Target: the bacterial toxin HicA

Target sequence: MSQPIFQQLQHGQELSFNEVQRLIGQLGFRQVSLSRLHFIYAHDKVRELLSLQNADGKVKSWQLRQILYLVQKYQLEEV

Starting antibody Fv, numbered sequentially along each chain: VH: EVQLVESGGGLVQPGGSLRLSCAASGYNIEFYAIHWVRQAPGKGLEWVARVQPAEGDTSYNQKFKGRFTLSVDNSKNTAYLQMNSLRAEDTAVYYCARNIMEWWGQGTLVTVSS VL: DIQMTQSPSSLSASVGDRVTITCRSSQSLDDSEYGNYLHWYQQKPGKAPKLLIYTTDHLQSGVPSRFSGSGSGTDFTLTISSLQPEDFATYFCSQMNFYSATFGQGTKVEIK

Folding the sequences together gives this model.
């Protein structure tokens, strides 16, 4: 069953980096780094850490696939 | 379940070559960087190289000066470390690990001896 | 290149002791444009290392709360508040960014 946030992330190439950050935040990812270009996120239910690059205001397509993979693997829902 | 399994280690003479494999399962290898880290008997950890399989981007510890080459085969979900011109000091357990190294394989032993 | 130096190289301690291990980087890890992150790993004989703490002070999933990390700039600390029998191991700090990693030389924690 698709979550509304999951559906938005499936079209994440149309979103800015900041919009993707907001969406993963709504799923419970917390930023654990203090960097301008390299962001590390943790989630209480996710063993993996998520590393994103701000690529000129966008998230790279393979990193969007990585996010979707984690959402599905851990069955993440809006918090 | 995420697993990383190294293979290809063994006994080799100085000047020889080996190719190590890091076979990943439980996820798509393109999602995370793969590192090779080695540990000589009784010694600490030494980072060797890493690759981002989604982009083919590699970086190496300069200590190895082109003797080691890291590659990926995404269709087999496997990374490879080609080691050439091996020396006695390359004797170590070689681990693969992913991302920030929150997952490690069991390691494969490479022994370089006459 | 960022070099990581651990102290001490080894220590002996008893169950229940508070143990502190330090790690110093050759350059500040603060305010990095690309993020130079400090991690701690535990390794038992014959086993692969295990991530304990990431980004200075965040516990990895499944790691007991007696482990903690702190620090900034060039000086970082791993603390075990009450040493348990399963904590006798070698501990490594590491600096990592997108391109490379470096490890400290390790600190062996032995039973007294």
């Amino acid at each position: 069953m698709s979550q509304p946030i999951f559906q938005q992330l499936q079209h994440g190439q149309e979103l800015s980096f900041n919009e993707v950050q907001r969406l993963i935040g709504q799923l419970g990812f917390r930023q654990v780094s203090l960097s301008r270009l390299h962001f590390i996120y943790a989630h209480d239910k996710v063993r993996e850490l998520l590393s994103l690059q701000n690529a000129d205001g966008k998230v790279k397509s393979w990193q969007l696939r990585q996010i979707l993979y984690l959402v599905q693997k851990y069955q993440l829902e809006e918090v | 379940e995420v697993q990383l399994v190294e293979s290809g280690g063994g006994l080799v003479q100085p000047g020889g070559s080996l190719r190590l494999s890091c076979a990943a399962s439980g996820y798509n290898i393109e999602f995370y960087a793969i590192h090779w880290v080695r540990q000589a008997p009784g010694k600490g950890l030494e980072w060797v190289a890493r690759v981002q399989p989604a982009e083919g981007d590699t970086s190496y510890n300069q200590k190895f000066k082109g003797r080691f080459t890291l590659s990926v085969d995404n269709s087999k979900n496997t990374a490879y470390l080609q080691m050439n011109s091996l020396r006695a000091e390359d004797t170590a357990v070689y681990y693969c690990a992913r991302n920030i190294m929150e997952w490690w394989g069991q390691g494969t032993l490479v022994t370089v001896s006459s | 290149d960022i070099q990581m130096t651990q102290s001490p190289s080894s220590l002996s301690a008893s169950v229940g002791d508070r143990v502190t291990i330090t790690c110093r980087s050759s350059q500040s890890l603060d305010d990095s444009e690309y993020g130079n992150y400090l991690h701690w790993y535990q390794q038992k004989p014959g086993k692969a290392p295990k991530l304990l703490i990431y980004t200075t002070d965040h516990l990895q999933s499944g790691v007991p709360s007696r482990f903690s990390g702190s620090g900034s700039g060039t000086d970082f600390t791993l603390t075990i508040s009450s040493l348990q029998p399963e904590d006798f191991a070698t501990y490594f700090c590491s600096q990592m960014n997108f391109y490379s990693a470096t490890f400290g030389q390790g600190t062996k924690v032995e039973i007294k």

The structures and binding effects described here, however plausible, are computed predictions rather than measurements.

## Light E33G

Light E33 forms a salt bridge with target R36 and contacts L37 and S35. How does light E33G look for binding?

Prediction: Unremarkable, with binding about unchanged, so the starting design remains the incumbent. Glycine keeps only a backbone hydrogen bond to target S35, suggesting that the salt bridge adds little.

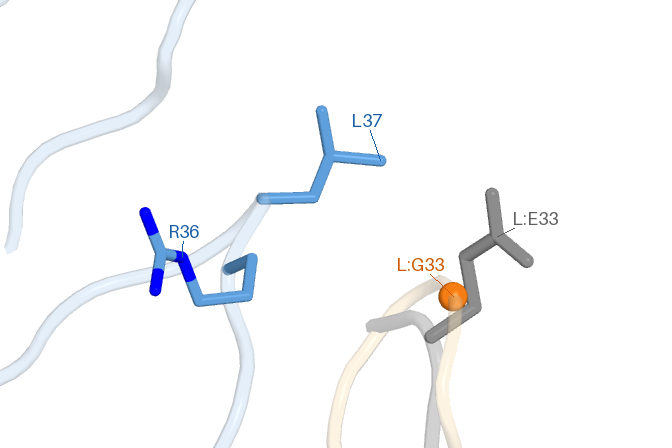
Light E33G beside target R36 and L37, with the old side chain gray, the new one orange and target residues blue. Throughout, dashed lines are the polar contacts of just the one model drawn; the text goes by what most predictions agree on, which may be fewer bonds.

## Heavy E55R

Heavy E55, in CDR-H2, pairs with target K60 and rests against W62. Does heavy E55R reduce affinity?

Prediction: Yes, affinity seems to fall sharply, and the mutant is dropped. No reliable pose emerges, but arginine probably repels the target lysine that glutamate attracts.

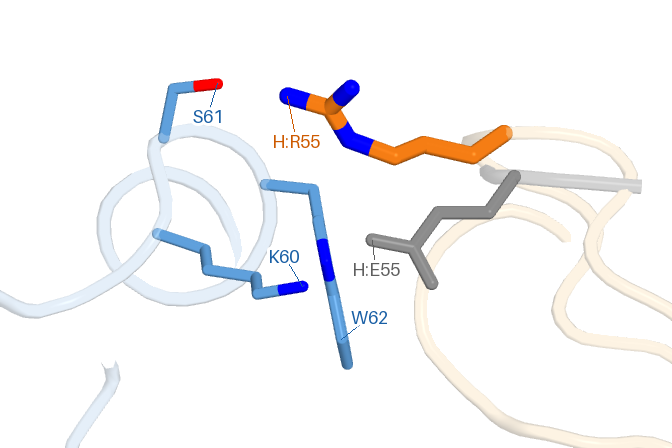
Heavy E55R near target K60, S61 and W62.

## Heavy F31D, heavy R98M and light Y37S

Heavy F31 lies against target R65, Q66 and Y69, heavy R98 pairs with target E48, and light Y37 contacts target S33, H38 and I40. Should combining heavy F31D, heavy R98M and light Y37S be avoided?

Prediction: Yes, binding drops, and the incumbent stays. The mutant cannot be placed with confidence. Losing two rings and a salt bridge may strip away too much, though no single mutation can be blamed.

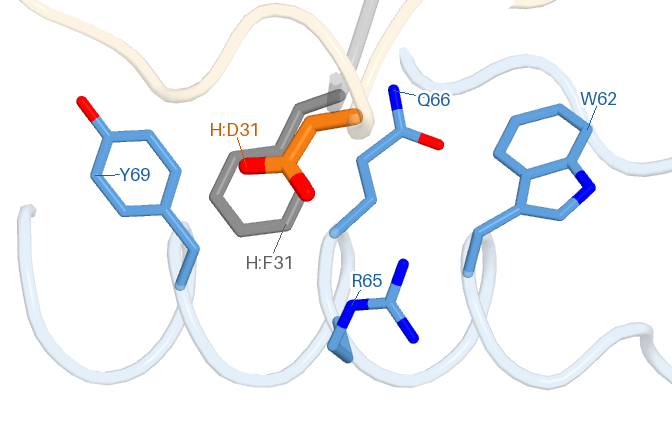
Heavy F31D with target W62, R65, Q66 and Y69.

## Heavy E55D

Heavy E55D shortens the acidic side chain that reaches target K60 and W62. How does it look for binding?

Prediction: Much the same, and it is not kept. Aspartate only grazes both residues. Given the arginine result, avoiding positive charge here seems more important than making the salt bridge.

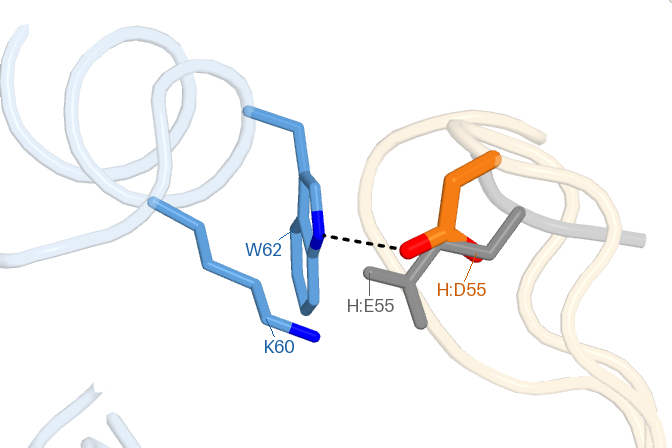
Heavy E55D beside target K60 and W62.

## Heavy Y32F

Heavy Y32, in CDR-H1, touches target E48 and Q66. Does removing its hydroxyl with heavy Y32F reduce affinity?

Prediction: No, affinity seems to increase, and this mutant becomes the incumbent. Phenylalanine keeps both contacts and adds Y69 and L70 on the target helix, a nonpolar patch that probably suits the bare ring.

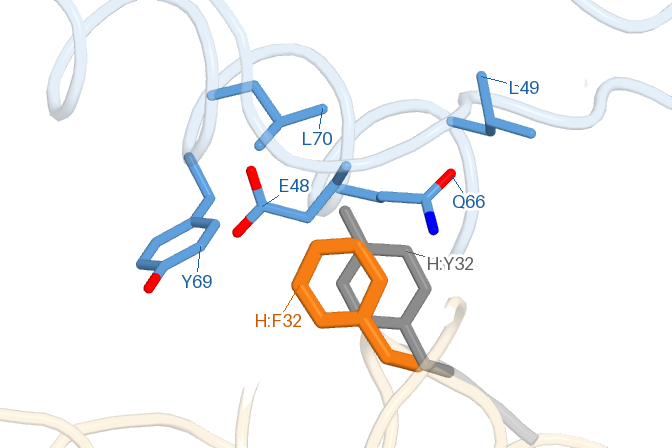
Heavy Y32F among target E48, Q66, Y69 and L70.

## Heavy I100L

Heavy I100, in CDR-H3, sits against target L49. Should heavy I100L be avoided?

Prediction: Not necessarily; it is neutral, and the incumbent stands. Leucine reaches target I40 as well as L49, but exchanging such similar hydrophobic side chains apparently gains little by itself.

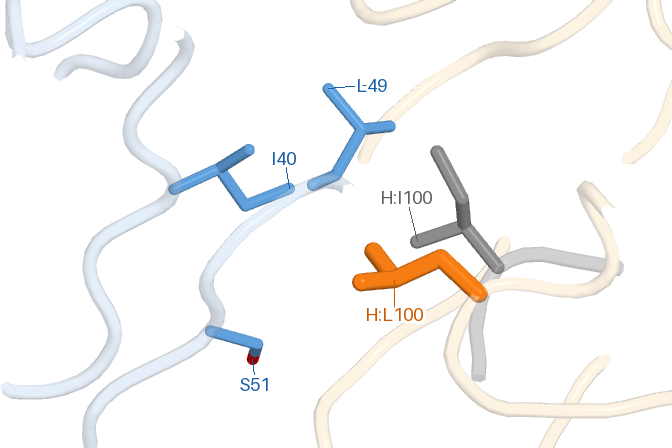
Heavy I100L near target I40 and L49, with the old binder laid onto the new pose.

## Heavy R98Y

Heavy R98 makes a salt bridge with target E48 but lies near the like-charged target K73. How does heavy R98Y look?

Prediction: Binding holds level, so arginine stays. The pose shifts, and tyrosine scarcely meets target E48. Relief from repulsion and new hydrogen bonds elsewhere may offset the lost attraction.

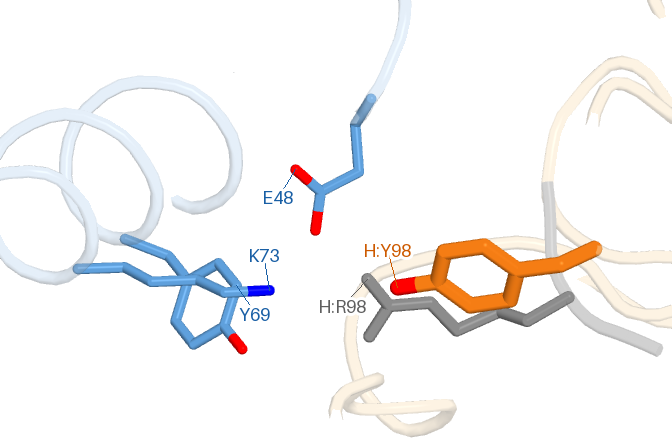
Heavy R98Y with target E48, Y69 and K73.

## Heavy Y27L, light F98Y and light Y99F

Heavy Y27 leans on target Y69. Light F98 and Y99 both touch target H38, and the former also meets target S51. Do heavy Y27L, light F98Y and light Y99F together reduce affinity?

Prediction: Yes, affinity seems to decrease, and none is kept. Heavy L27 only brushes target Y69, light Y98 retains just target H38, and light F99 makes no lasting contact. Thinner packing at either site could be responsible.

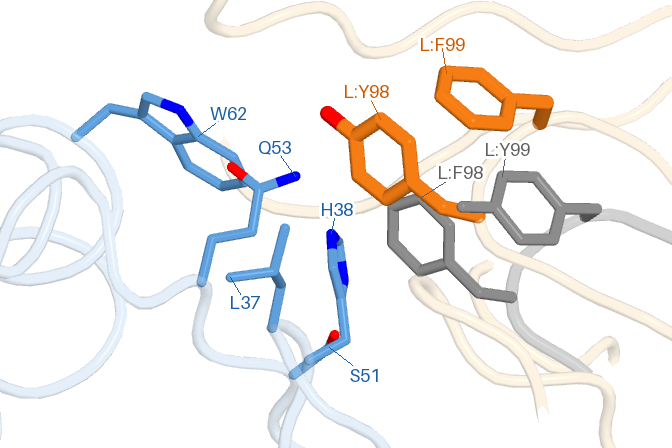
Light F98Y and Y99F near target H38, S51 and Q53.

## Light F98M

Light F98, in CDR-L3, sets its ring against target H38 and S51. Should light F98M be avoided?

Prediction: Not necessarily; binding is comparable, and the incumbent remains. Methionine contacts target H38 and Q53, so a flexible nonpolar chain can apparently stand in for the ring.

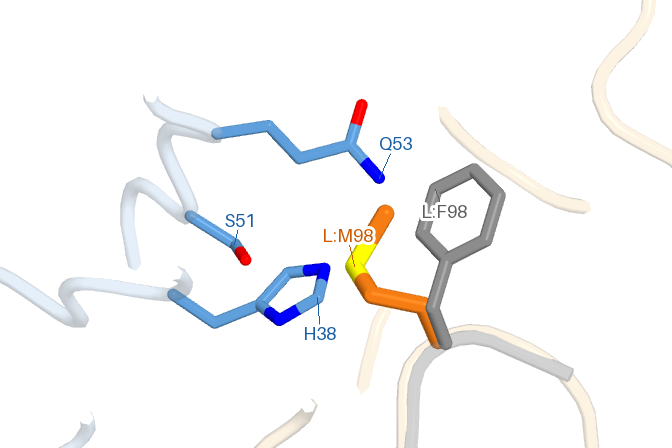
Light F98M with target H38, S51 and Q53, the old binder overlaid on the new pose.

## Heavy A54G, heavy I100L and light Y54V

Heavy A54 touches target W62, heavy I100 meets target L49, and the framework residue light Y54 skims target H43 and V46. How do heavy A54G, heavy I100L and light Y54V look together?

Prediction: Promising: binding improves, and all three enter the incumbent. Heavy L100 contacts target I40 and L49, while light V54 also settles against target L49. Heavy G54 hardly reaches target W62, but neighboring heavy P53 now does. Snugger hydrophobic packing may explain the gain. Since heavy I100L alone is neutral, the benefit probably needs at least one of the other mutations.

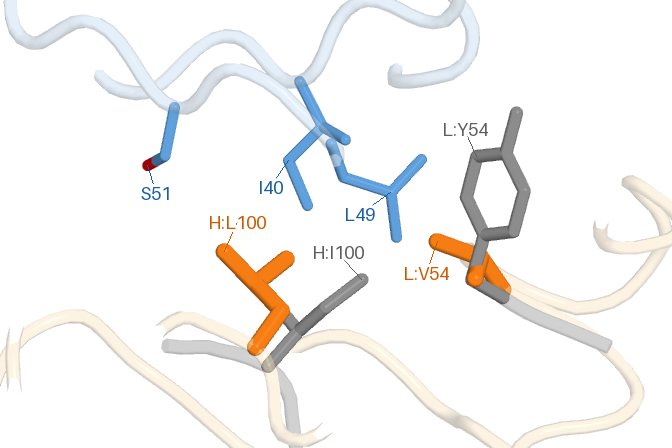
Heavy I100L and light Y54V near target I40 and L49, the old binder overlaid on the new pose.

## Heavy Y27W, heavy N99W and light V54L

Heavy Y27 touches target Y69, and heavy N99 hydrogen-bonds to the backbone of target L49, a residue that light V54 also contacts. Do heavy Y27W, heavy N99W and light V54L reduce affinity?

Prediction: Yes, affinity seems to decrease greatly, and the mutant is discarded. Heavy W99 keeps the hydrogen bond and adds target S51, W62 and Q66, while light L54 stays on target L49. However, the pose shifts, heavy W27 makes only glancing contacts, and heavy E102 loses hydrogen bonds to target R47 and L49. The combined bulk may push the interface out of register.

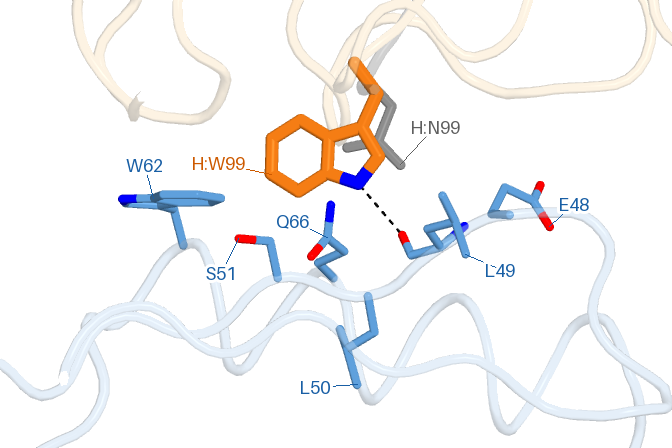
Heavy N99W among target L49, S51, W62 and Q66.

## Light Q60D

Light Q60, in CDR-L2, hydrogen-bonds to the backbone of target R47. Should light Q60D be avoided?

Prediction: Not necessarily; it is neutral, though not carried forward. The shorter aspartate has no stable hold on the target. New hydrogen bonds from heavy G26 and N28 to the target helix may compensate.

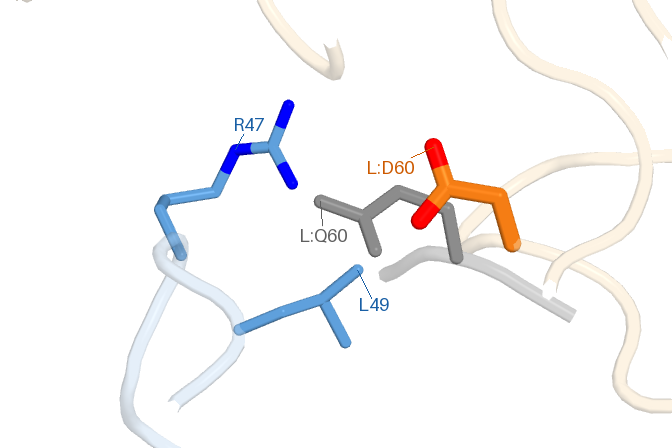
Light Q60D beside target R47 and L49.

## Heavy G54E

Heavy G54, in CDR-H2, has only faint contact with target W62 and R65. How does heavy G54E look for binding?

Prediction: Unremarkable, and glycine stays. Glutamate lies against both residues and forms a salt bridge with target R65. The loss of contact between heavy P53 and target W62 may cancel the benefit.

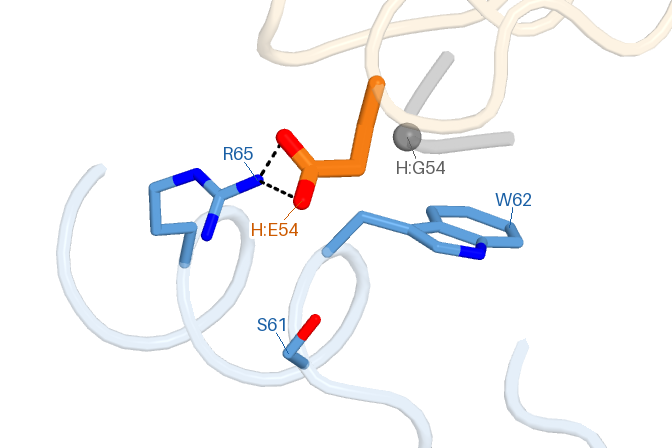
Heavy G54E near target S61, W62 and R65.

## Heavy F31L

Heavy F31 rests on target R65 and Y69, and its backbone hydrogen-bonds to target Q66. Does heavy F31L reduce affinity?

Prediction: No, affinity seems to rise, making this the incumbent. Leucine keeps the same partners, so its contacts do not explain the gain. It may simply fit the helix surface more comfortably.

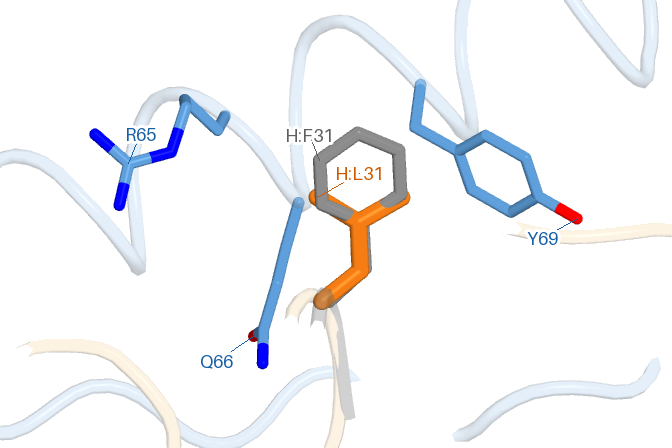
Heavy F31L with target R65, Q66 and Y69.

## Heavy F32R

Heavy F32 nestles among target E48, Q66, Y69 and L70. Should heavy F32R be avoided?

Prediction: Yes, binding drops steeply, and phenylalanine stays. There is no trustworthy pose. Despite the nearby target E48, a charge is probably costly at a site that prefers phenylalanine even to tyrosine.

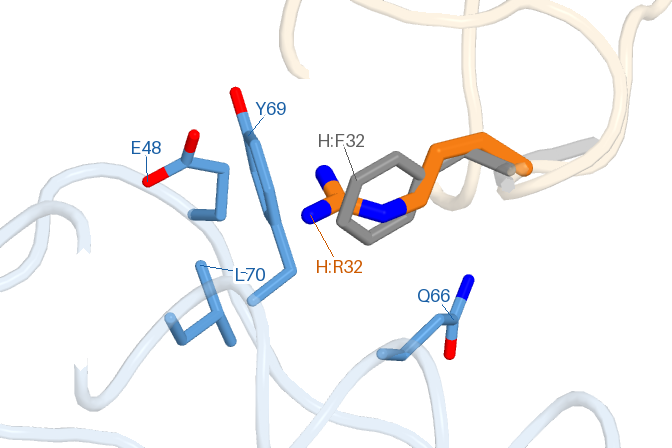
Heavy F32R among target E48, Q66, Y69 and L70.

## What does HicA want from a binder?

The best design carries heavy F31L, Y32F, A54G and I100L with light Y54V. It is predicted to bind far better than the start, with a confidently modelled interface.

Final sequence: VH: EVQLVESGGGLVQPGGSLRLSCAASGYNIELFAIHWVRQAPGKGLEWVARVQPGEGDTSYNQKFKGRFTLSVDNSKNTAYLQMNSLRAEDTAVYYCARNLMEWWGQGTLVTVSS VL: DIQMTQSPSSLSASVGDRVTITCRSSQSLDDSEYGNYLHWYQQKPGKAPKLLIVTTDHLQSGVPSRFSGSGSGTDFTLTISSLQPEDFATYFCSQMNFYSATFGQGTKVEIK

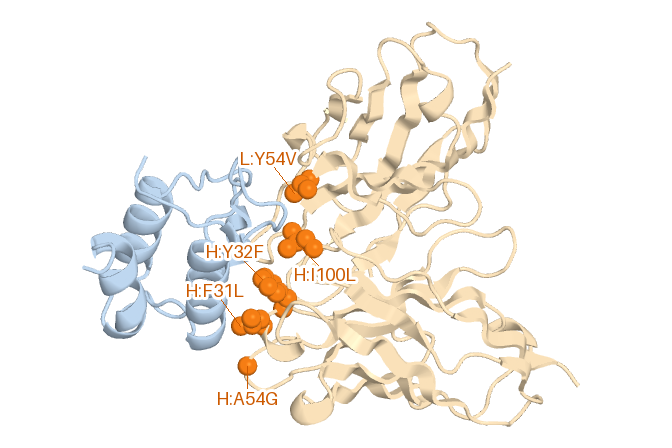
The final complex, with the target pale blue, the binder pale orange and side chains that differ from the start as orange spheres.

The predictions favor nonpolar side chains against the target helix around Y69: leucine at heavy 31 and phenylalanine at heavy 32. Around target I40 and L49 they favor aliphatic heavy L100 and light V54, a gain seen only together with heavy G54. Heavy N99, heavy E102 and light Y37 supply hydrogen bonds in the model, and light 98 accepts phenylalanine or methionine against target H38.

Individual salt bridges appear to matter less, as several come or go with little computed effect. The predictions argue against arginine at heavy 32 or 55, and against the combinations that strip contacts from several aromatic positions or add bulk at heavy 27, heavy 99 and light 54.